The target was a YbjN domain-containing protein from Robiginitomaculum sp.

Target sequence: MTAPRLFFALATNALLCLSAISASAEPGRTSRYTQQLYSSLTMQDAGETLDLLGLPYHAEAVNSGGVVANTRLVVADGLVWFMYGYNCQGRIESCPELQLRAVITPEQTTQEPSWDLDYWNRQNRFVRAYQSGSGKAVILEMDIYLAGGVALTNITDQILLWRQSLREFALYLKIP

Starting antibody Fv, numbered sequentially along each chain: VH: DVQLQESGPGLVKPSQSLSLTCTVTGYSITRGALYNWIRQFPGNKLEWMGYIFSAGMTSYNPSLKSRISITRDTSKNQFFLQLNSVTTEDTATYYCAILDSTPYYWGQGTLVTVSA VL: DIVLTQSPTIMSVSPGEKVTLTCSASSSVNSLIMYWYQQKPGSSPKVWIYSASKLESGVPARFSGSGSGTSYSLTISSMEAEDAASYFCLQASDSPQTFGGGTKLELK

Predicted complex (target, then binder):
């Protein structure tokens, strides 16, 4: 806010004289920040973040390691991935942690996939890649931590980051 | 062009198993999509039965419970329906269908009659 | 399970008339995964409208779709003979996927 610094206003009163105001906030470019912060989401509410991005999804109950997880499953860009919650409170399904996951098998590539997942992980941020316990699949995952409060725009931006990372990973594995 | 063709016996006896094959051409079933079975009863009611997807995972309509099994053979570009312990109420036209990020591709349908 | 109710079950319409078909859901569904199918006798269902309002390739511009939440509609601005068919809505928002009971659209 301060105008250009004035020599005599360098004391506390310099605030009156000094700031060059940067007009970085244009009407059409300034977001009116009205976003509520969310420290957890139900899976229904998490699905609504996909709605904001225009991503069709299916509600799906998936058994993973003997635990049934309520997911939102997305079919996009020739890939299937899903979102689910961790540490959901009181079985009311409000979850402070979300995870995005894709499972890729060798049959999805035109040749044997490059398994140099260490190299890929060293070159890429935000997501992690690893081989399934059976060794027959490669898993890409991203976590979204909500505790402490997160705006919806941050959540949707992280989902977009996930989608880009997944596309790049699919290219790395040579999925057609 | 994407084409799906259902095949299998048109007549099945009660208490036996119904087995159908979906043969896919012009589309690889290794692609990330949902590979569905849907049936249409006499009187035109449609019922989603289930699908198979990535890494062979499946999702089934609870109304079919443990009677249904959907599997695939990616080397033949085929996926399969098995419905156990059929009754005359399972008489329907059975369709296979693929949902990717675009709208469904449907097969032509095959009538299966369950009759003594 | 989400129940989709379509009414009327049968509709007879003169050529050139405006047609509106409705699909009501027992609970809110995601309009992005609401579909309309057209089915002619002896043929499989064909996707006609996806994401509640987007026309499938090759669908005449006289068709439109709208709706959100629990209420969806398919509209034909001017009925033509080739539009006589059964129309089904489908939701894939909540498992299991469910279809409406259909509306048979007939030409008077």

All structures and binding effects described here were computed, and none was measured.

## Step 1: CDR-H2 and CDR-L3

The first variant was VH Ser54Asn/VH Ala55Phe/VL Asp94Ser. The original residues made only marginal contact with the target: VH Ser54 with Val80 and Val103, VH Ala55 with Val103 and Thr105, and VL Asp94 with Ala59.

The variant was predicted to bind better and became the parent sequence. VH Phe55 rested against target Val80, Phe82 and Val103, a hydrophobic patch on the strands. Nearby, VH Phe53 gained contact with target Phe82, and VH Met57 with target Val62 and Phe82. VH Asn54 and VL Ser94 remained peripheral. An aromatic ring covering surface that alanine could hardly reach was the likeliest explanation, although the substitutions were not tested separately.

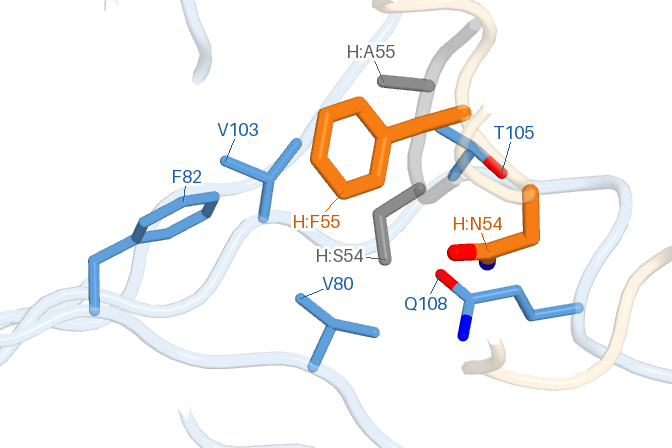
VH Ala55Phe and VH Ser54Asn are shown with target Val80, Phe82, Val103, Thr105 and Gln108, with old side chains in gray, new ones in orange and target residues in blue. In every panel, a dashed line is a polar contact in that particular model; the description keeps to bonds found in a majority of the models.

## Step 2: CDR-H2 and CDR-L1

In VH Asn54Ser/VL Leu32Lys, the asparagine had grazed target Val80, Glu107 and Gln108, while the leucine had lain along the target loop of Gly54, Leu55 and Pro56.

This pair ranked worse and was dropped. VH Ser54 stayed loosely near target Glu107 and Gln108, and VL Lys32 left the loop for target Asp51. VL Asn30 gained a hydrogen bond to target Tyr57, but VL Ser93 lost its backbone bond to target Ala59. The lost loop contact or the shorter side chain at VH 54 could each have been responsible.

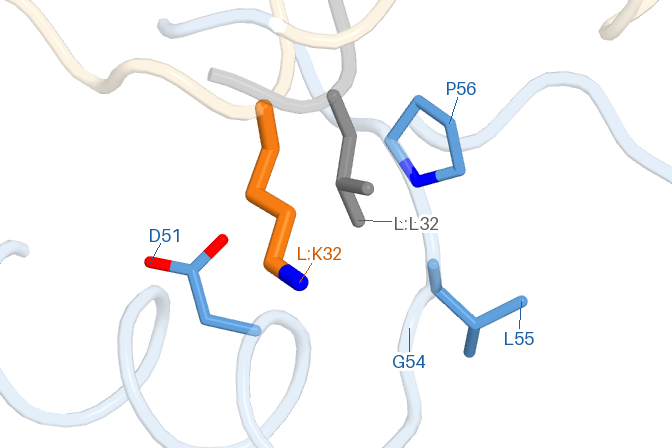
VL Leu32Lys is shown with target Asp51, Gly54, Leu55 and Pro56.

## Step 3: VL position 30

VL Asn30Lys replaced a CDR-L1 residue that hydrogen-bonded to target Asp51 and leaned against target Tyr57.

The substitution was predicted to be neutral, so the parent sequence stood. The lysine formed a salt bridge with target Glu48, while the asparagine's contacts and the backbone bond from VL Ser93 to target Ala59 disappeared. The new charge pair probably just offset those losses.

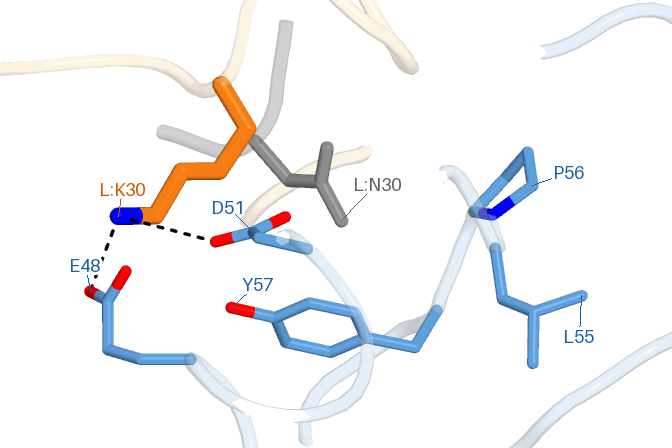
VL Asn30Lys is shown with target Glu48, Asp51, Leu55, Pro56 and Tyr57.

## Step 4: CDR-H3, CDR-L1 and CDR-L3

Next came VH Asp100Tyr/VL Leu32Tyr/VL Ser95Arg. VH Asp100 had brushed target Val75, VL Leu32 had covered the target's Gly54–Pro56 loop, and VL Ser95 had shared a backbone hydrogen bond with target Ala59.

By the model, this variant was far less likely to bind, and it was discarded. It could not be placed reliably on the target, so no new contacts could be read. Every replacement was bulkier, which suggested crowding without identifying a culprit.

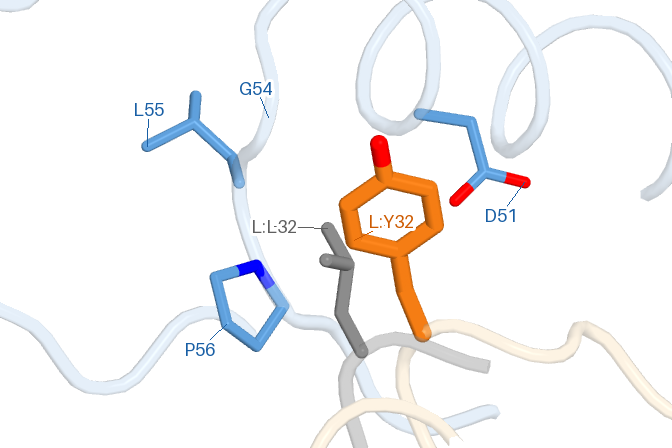
VL Leu32Tyr is shown with target Asp51, Gly54, Leu55 and Pro56, with the variant overlaid on the earlier design's pose.

## Step 5: CDR-L1 and CDR-L3

VL Leu32Lys/VL Ser94Asp again replaced the leucine on the target's Gly54–Pro56 loop, this time keeping VH Asn54. It also restored aspartate where serine had skimmed target Ala59.

Together they were predicted to stabilize the complex, and both entered the parent sequence. VL Lys32 lay against target Pro56, which VL Ile33 no longer contacted, and VL Asp94 remained marginal. These contacts did not explain the gain. They did show that lysine could stay on the loop, and the contrast with step 2 hinted that losing VH Asn54 had been costly, though VL 94 also differed.

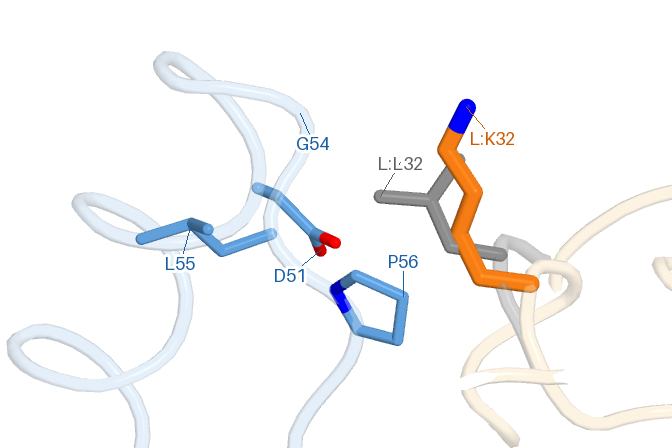
VL Leu32Lys is shown with target Asp51, Gly54, Leu55 and Pro56.

## Step 6: VH position 55

VH Phe55Glu exchanged the CDR-H2 ring that sat on target Val80, Phe82 and Val103 for an acidic side chain.

Predicted binding was much worse, and phenylalanine was retained. The glutamate lay close to the like charge of target Glu107, and VH Met57 lost contact with target Val62. A new salt bridge between VH Arg72 and target Glu107 did not compensate. Uncovering the hydrophobic patch and adding repulsion probably both contributed.

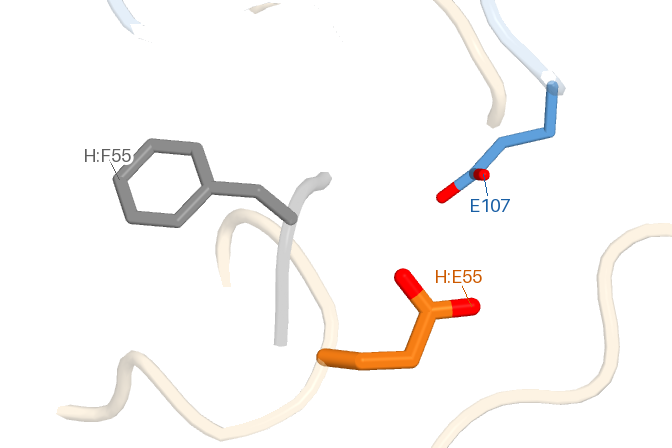
VH Phe55Glu is shown with target Glu107, with the old binder overlaid on the new pose.

## Step 7: VH position 103

VH Pro103Lys altered a CDR-H3 residue that had no consistent contact with the target.

The variant ranked better and took over as the parent sequence. The lysine had no consistent target contact either, so any benefit appeared indirect. Removing proline might have relaxed the loop, or the positive charge might have suited the acidic residues around the site, but the structure established neither.

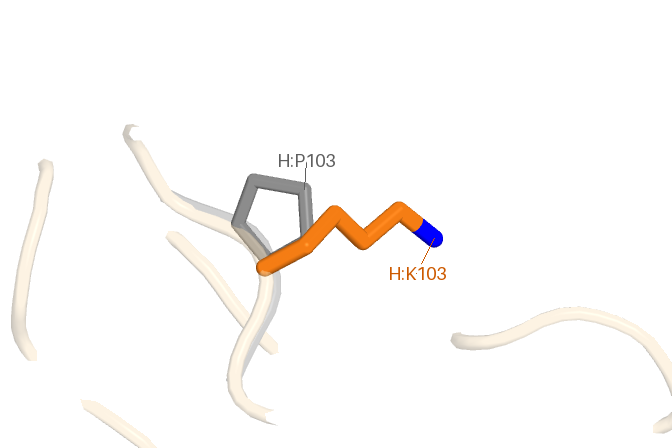
VH Pro103Lys is shown with no target residue near enough to draw.

## Step 8: VH position 32

VH Gly32Asn added a side chain to a CDR-H1 residue whose backbone hydrogen-bonded to that of target Gly78.

The model rated this strongly deleterious, and it was not kept. The asparagine bonded to the target Gly78 backbone and to Gln108, and pressed against Gly78, Leu79 and Val80. VH Arg72 gained a salt bridge to target Glu107, and VL Asn30 a bond to the target Leu55 backbone. However, VH Arg31 lost target Gly78, VH Leu34 lost target Leu73, and VH Phe55 lost target Val80. Glycine probably allowed a close approach that the side chain disturbed, trading hydrophobic packing for less useful polar contacts.

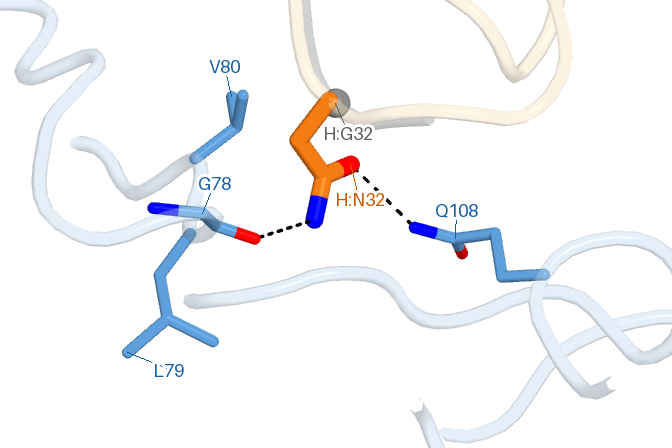
VH Gly32Asn is shown with target Gly78, Leu79, Val80 and Gln108.

## Step 9: CDR-H1, CDR-H2 and CDR-L1

The substitutions were VH Ala33Leu/VH Phe55Val/VL Ile33Asn. VH Ala33 had lightly touched target Val75 and Val80, VH Phe55 had covered the hydrophobic patch, and VL Ile33 had rested on target His58.

The combination ranked far worse and was set aside. No dependable binding arrangement emerged. Leucine may have crowded CDR-H1, valine may have been too short for the patch, and asparagine may have given up nonpolar contact, but these effects could not be separated.

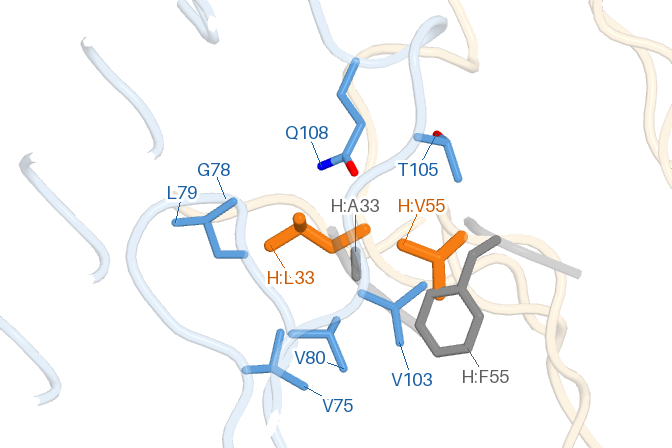
VH Phe55Val and VH Ala33Leu are shown with target Val75, Gly78, Leu79, Val80, Val103, Thr105 and Gln108, with the variant overlaid on the earlier design's pose.

## Step 10: CDR-H1 and CDR-H2

VH Gly32Arg/VH Phe55Lys put basic residues in place of the glycine bonded to target Gly78 and the ring on target Val80, Phe82 and Val103.

The pair was predicted to destabilize the complex severely and was rejected. The model found no trustworthy placement. In line with steps 6 and 8, VH 32 seemed to lack room for a side chain, and VH 55 seemed poorly suited to charge, though either substitution might have dominated.

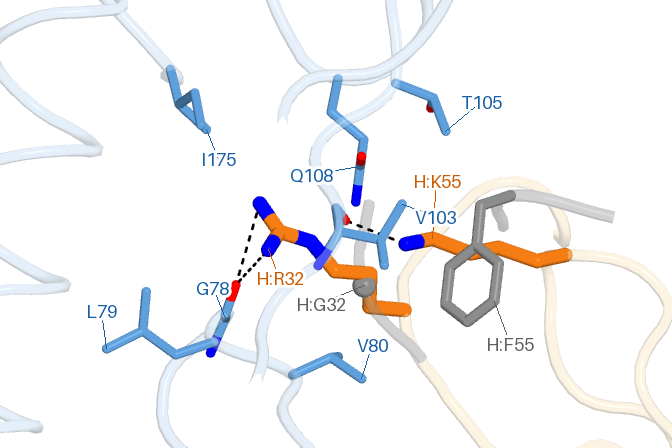
VH Gly32Arg and VH Phe55Lys are shown with target Gly78, Leu79, Val80, Val103, Thr105, Gln108 and Ile175.

## Step 11: CDR-H2, CDR-H3 and CDR-L1

Before VH Met57Leu/VH Ser101Asp/VL Lys32Gly, the methionine lay against target Val62 and Phe82, the serine grazed target Pro56 and Val75, and the lysine contacted target Gly54 and Pro56.

The ranking was essentially unchanged, and the parent sequence stayed. Only faint target contacts remained: VH Leu57 with Val62 and Asn63, VH Asp101 with Val75 and Ala76, and VL Gly32 with Pro56. The lost packing may have mattered little, or opposing effects may have cancelled.

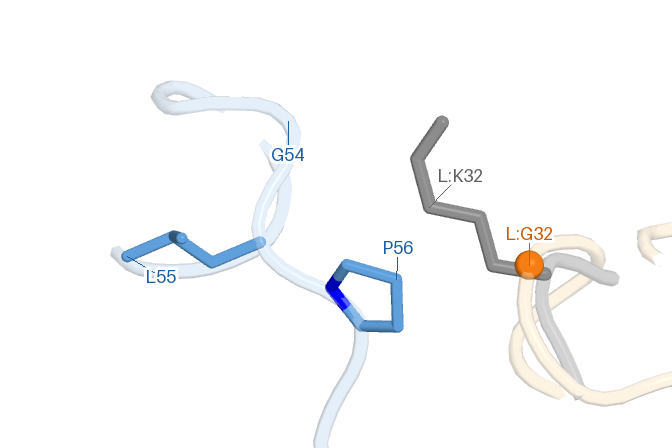
VL Lys32Gly is shown with target Gly54, Leu55 and Pro56.

## Step 12: VL position 94

VL Asp94Ser was tested alone, at a CDR-L3 position that only skirted target Ala59.

The variant was about as likely to bind, by the model, and aspartate stayed. Serine made the same faint contact. This apparent indifference suggested that the gains in steps 1 and 5 came mainly from the accompanying substitutions.

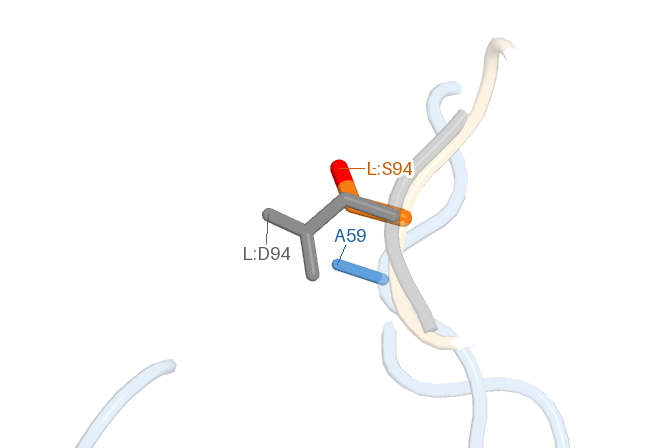
VL Asp94Ser is shown with target Ala59.

## Step 13: VL position 95

VL Ser95Met replaced a CDR-L3 residue that hydrogen-bonded to target Glu60 and, backbone to backbone, to target Ala59.

Predicted binding hardly changed, and the substitution was not adopted. Methionine kept the backbone bond and lay against target His58 and Glu60, without the hydrogen bond to Glu60. Packing apparently replaced the polar contact at little cost.

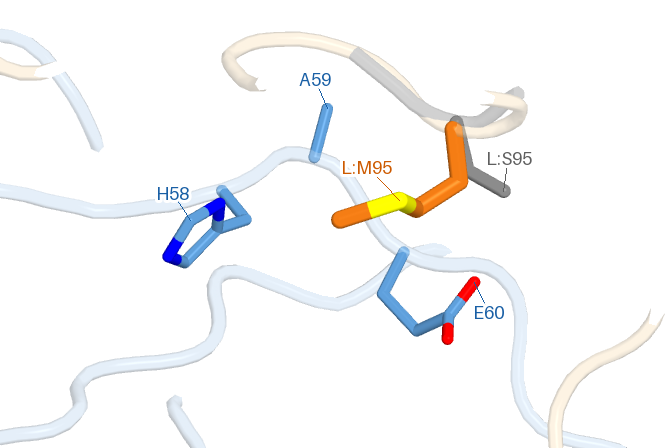
VL Ser95Met is shown with target His58, Ala59 and Glu60.

## Step 14: CDR-H3 and CDR-L3

In VH Thr102Lys/VL Asp94Ser/VL Ser95Gly, the threonine had rested on target Pro56, the aspartate had brushed target Ala59, and the serine had bonded to target Ala59 and Glu60.

This set was predicted to be deleterious and was left out. VH Lys102 kept the Pro56 contact, but VL Ser94 and VL Gly95 no longer engaged the target consistently, and VH Arg31 lost target Gly78. Since VL Asp94Ser alone had been neutral, a plausible cause was that flexible glycine loosened CDR-L3 from the target strand, although VH Lys102 could have contributed.

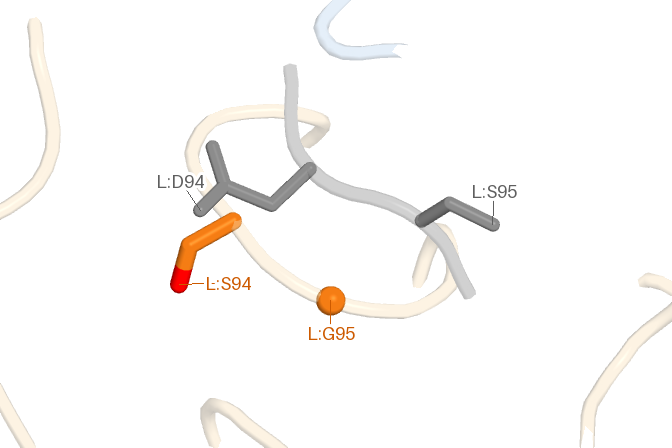
VL Ser95Gly and VL Asp94Ser are shown with the old binder overlaid on the new pose and no target residue near enough to draw.

## Final design

The best design was the parent sequence from step 7, carrying VH Ser54Asn/VH Ala55Phe/VH Pro103Lys/VL Leu32Lys. It ranked far better than the start, with a confidently predicted interface.

Final sequence: VH: DVQLQESGPGLVKPSQSLSLTCTVTGYSITRGALYNWIRQFPGNKLEWMGYIFNFGMTSYNPSLKSRISITRDTSKNQFFLQLNSVTTEDTATYYCAILDSTKYYWGQGTLVTVSA VL: DIVLTQSPTIMSVSPGEKVTLTCSASSSVNSKIMYWYQQKPGSSPKVWIYSASKLESGVPARFSGSGSGTSYSLTISSMEAEDAASYFCLQASDSPQTFGGGTKLELK

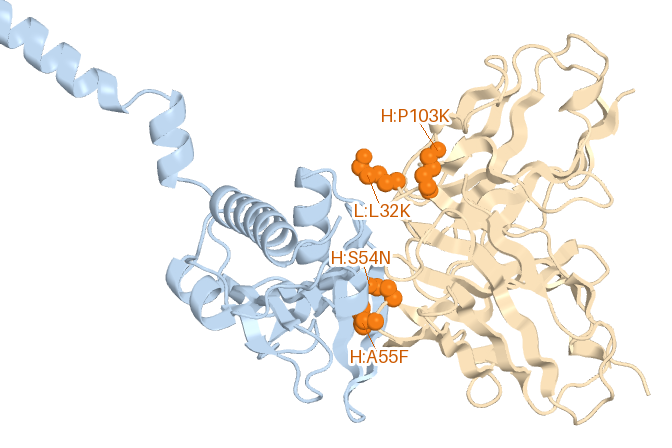
The final complex is shown with the target in pale blue, the binder in pale orange and side chains that differ from the start as orange spheres.

## What the predictions favored

The predictions favored hydrophobic coverage of the target's strands. VH Phe55 covered target Val80, Phe82 and Val103, flanked by VH Phe53 and the seemingly more replaceable VH Met57, while VH Leu34 met target His58, Leu73 and Val75. Glycine was preferred at VH 32, against the target Gly78 backbone.

Polar contacts framed this core. VH Thr30 bonded to the target Glu107 backbone, VH Asn54 to target Gln108, and VH Tyr51 and VH Ser59 to target Glu60. CDR-L3 held target His58 and Ala59 through the backbones of VL Ala92, Ser93 and Ser95, with serine or methionine acceptable at VL 95 and serine or aspartate at VL 94. Lysine was favored at VH 103 and, less directly, at VL 32, for reasons the contacts left unclear.

The clearest things to avoid were a side chain at VH 32 and an acid at VH 55. Lysine or valine at VH 55, glycine at VL 95 and several bulky replacements at once also fared poorly, but only in combinations. New salt bridges and hydrogen bonds brought no predicted gain when they came at the expense of existing packing or backbone bonds.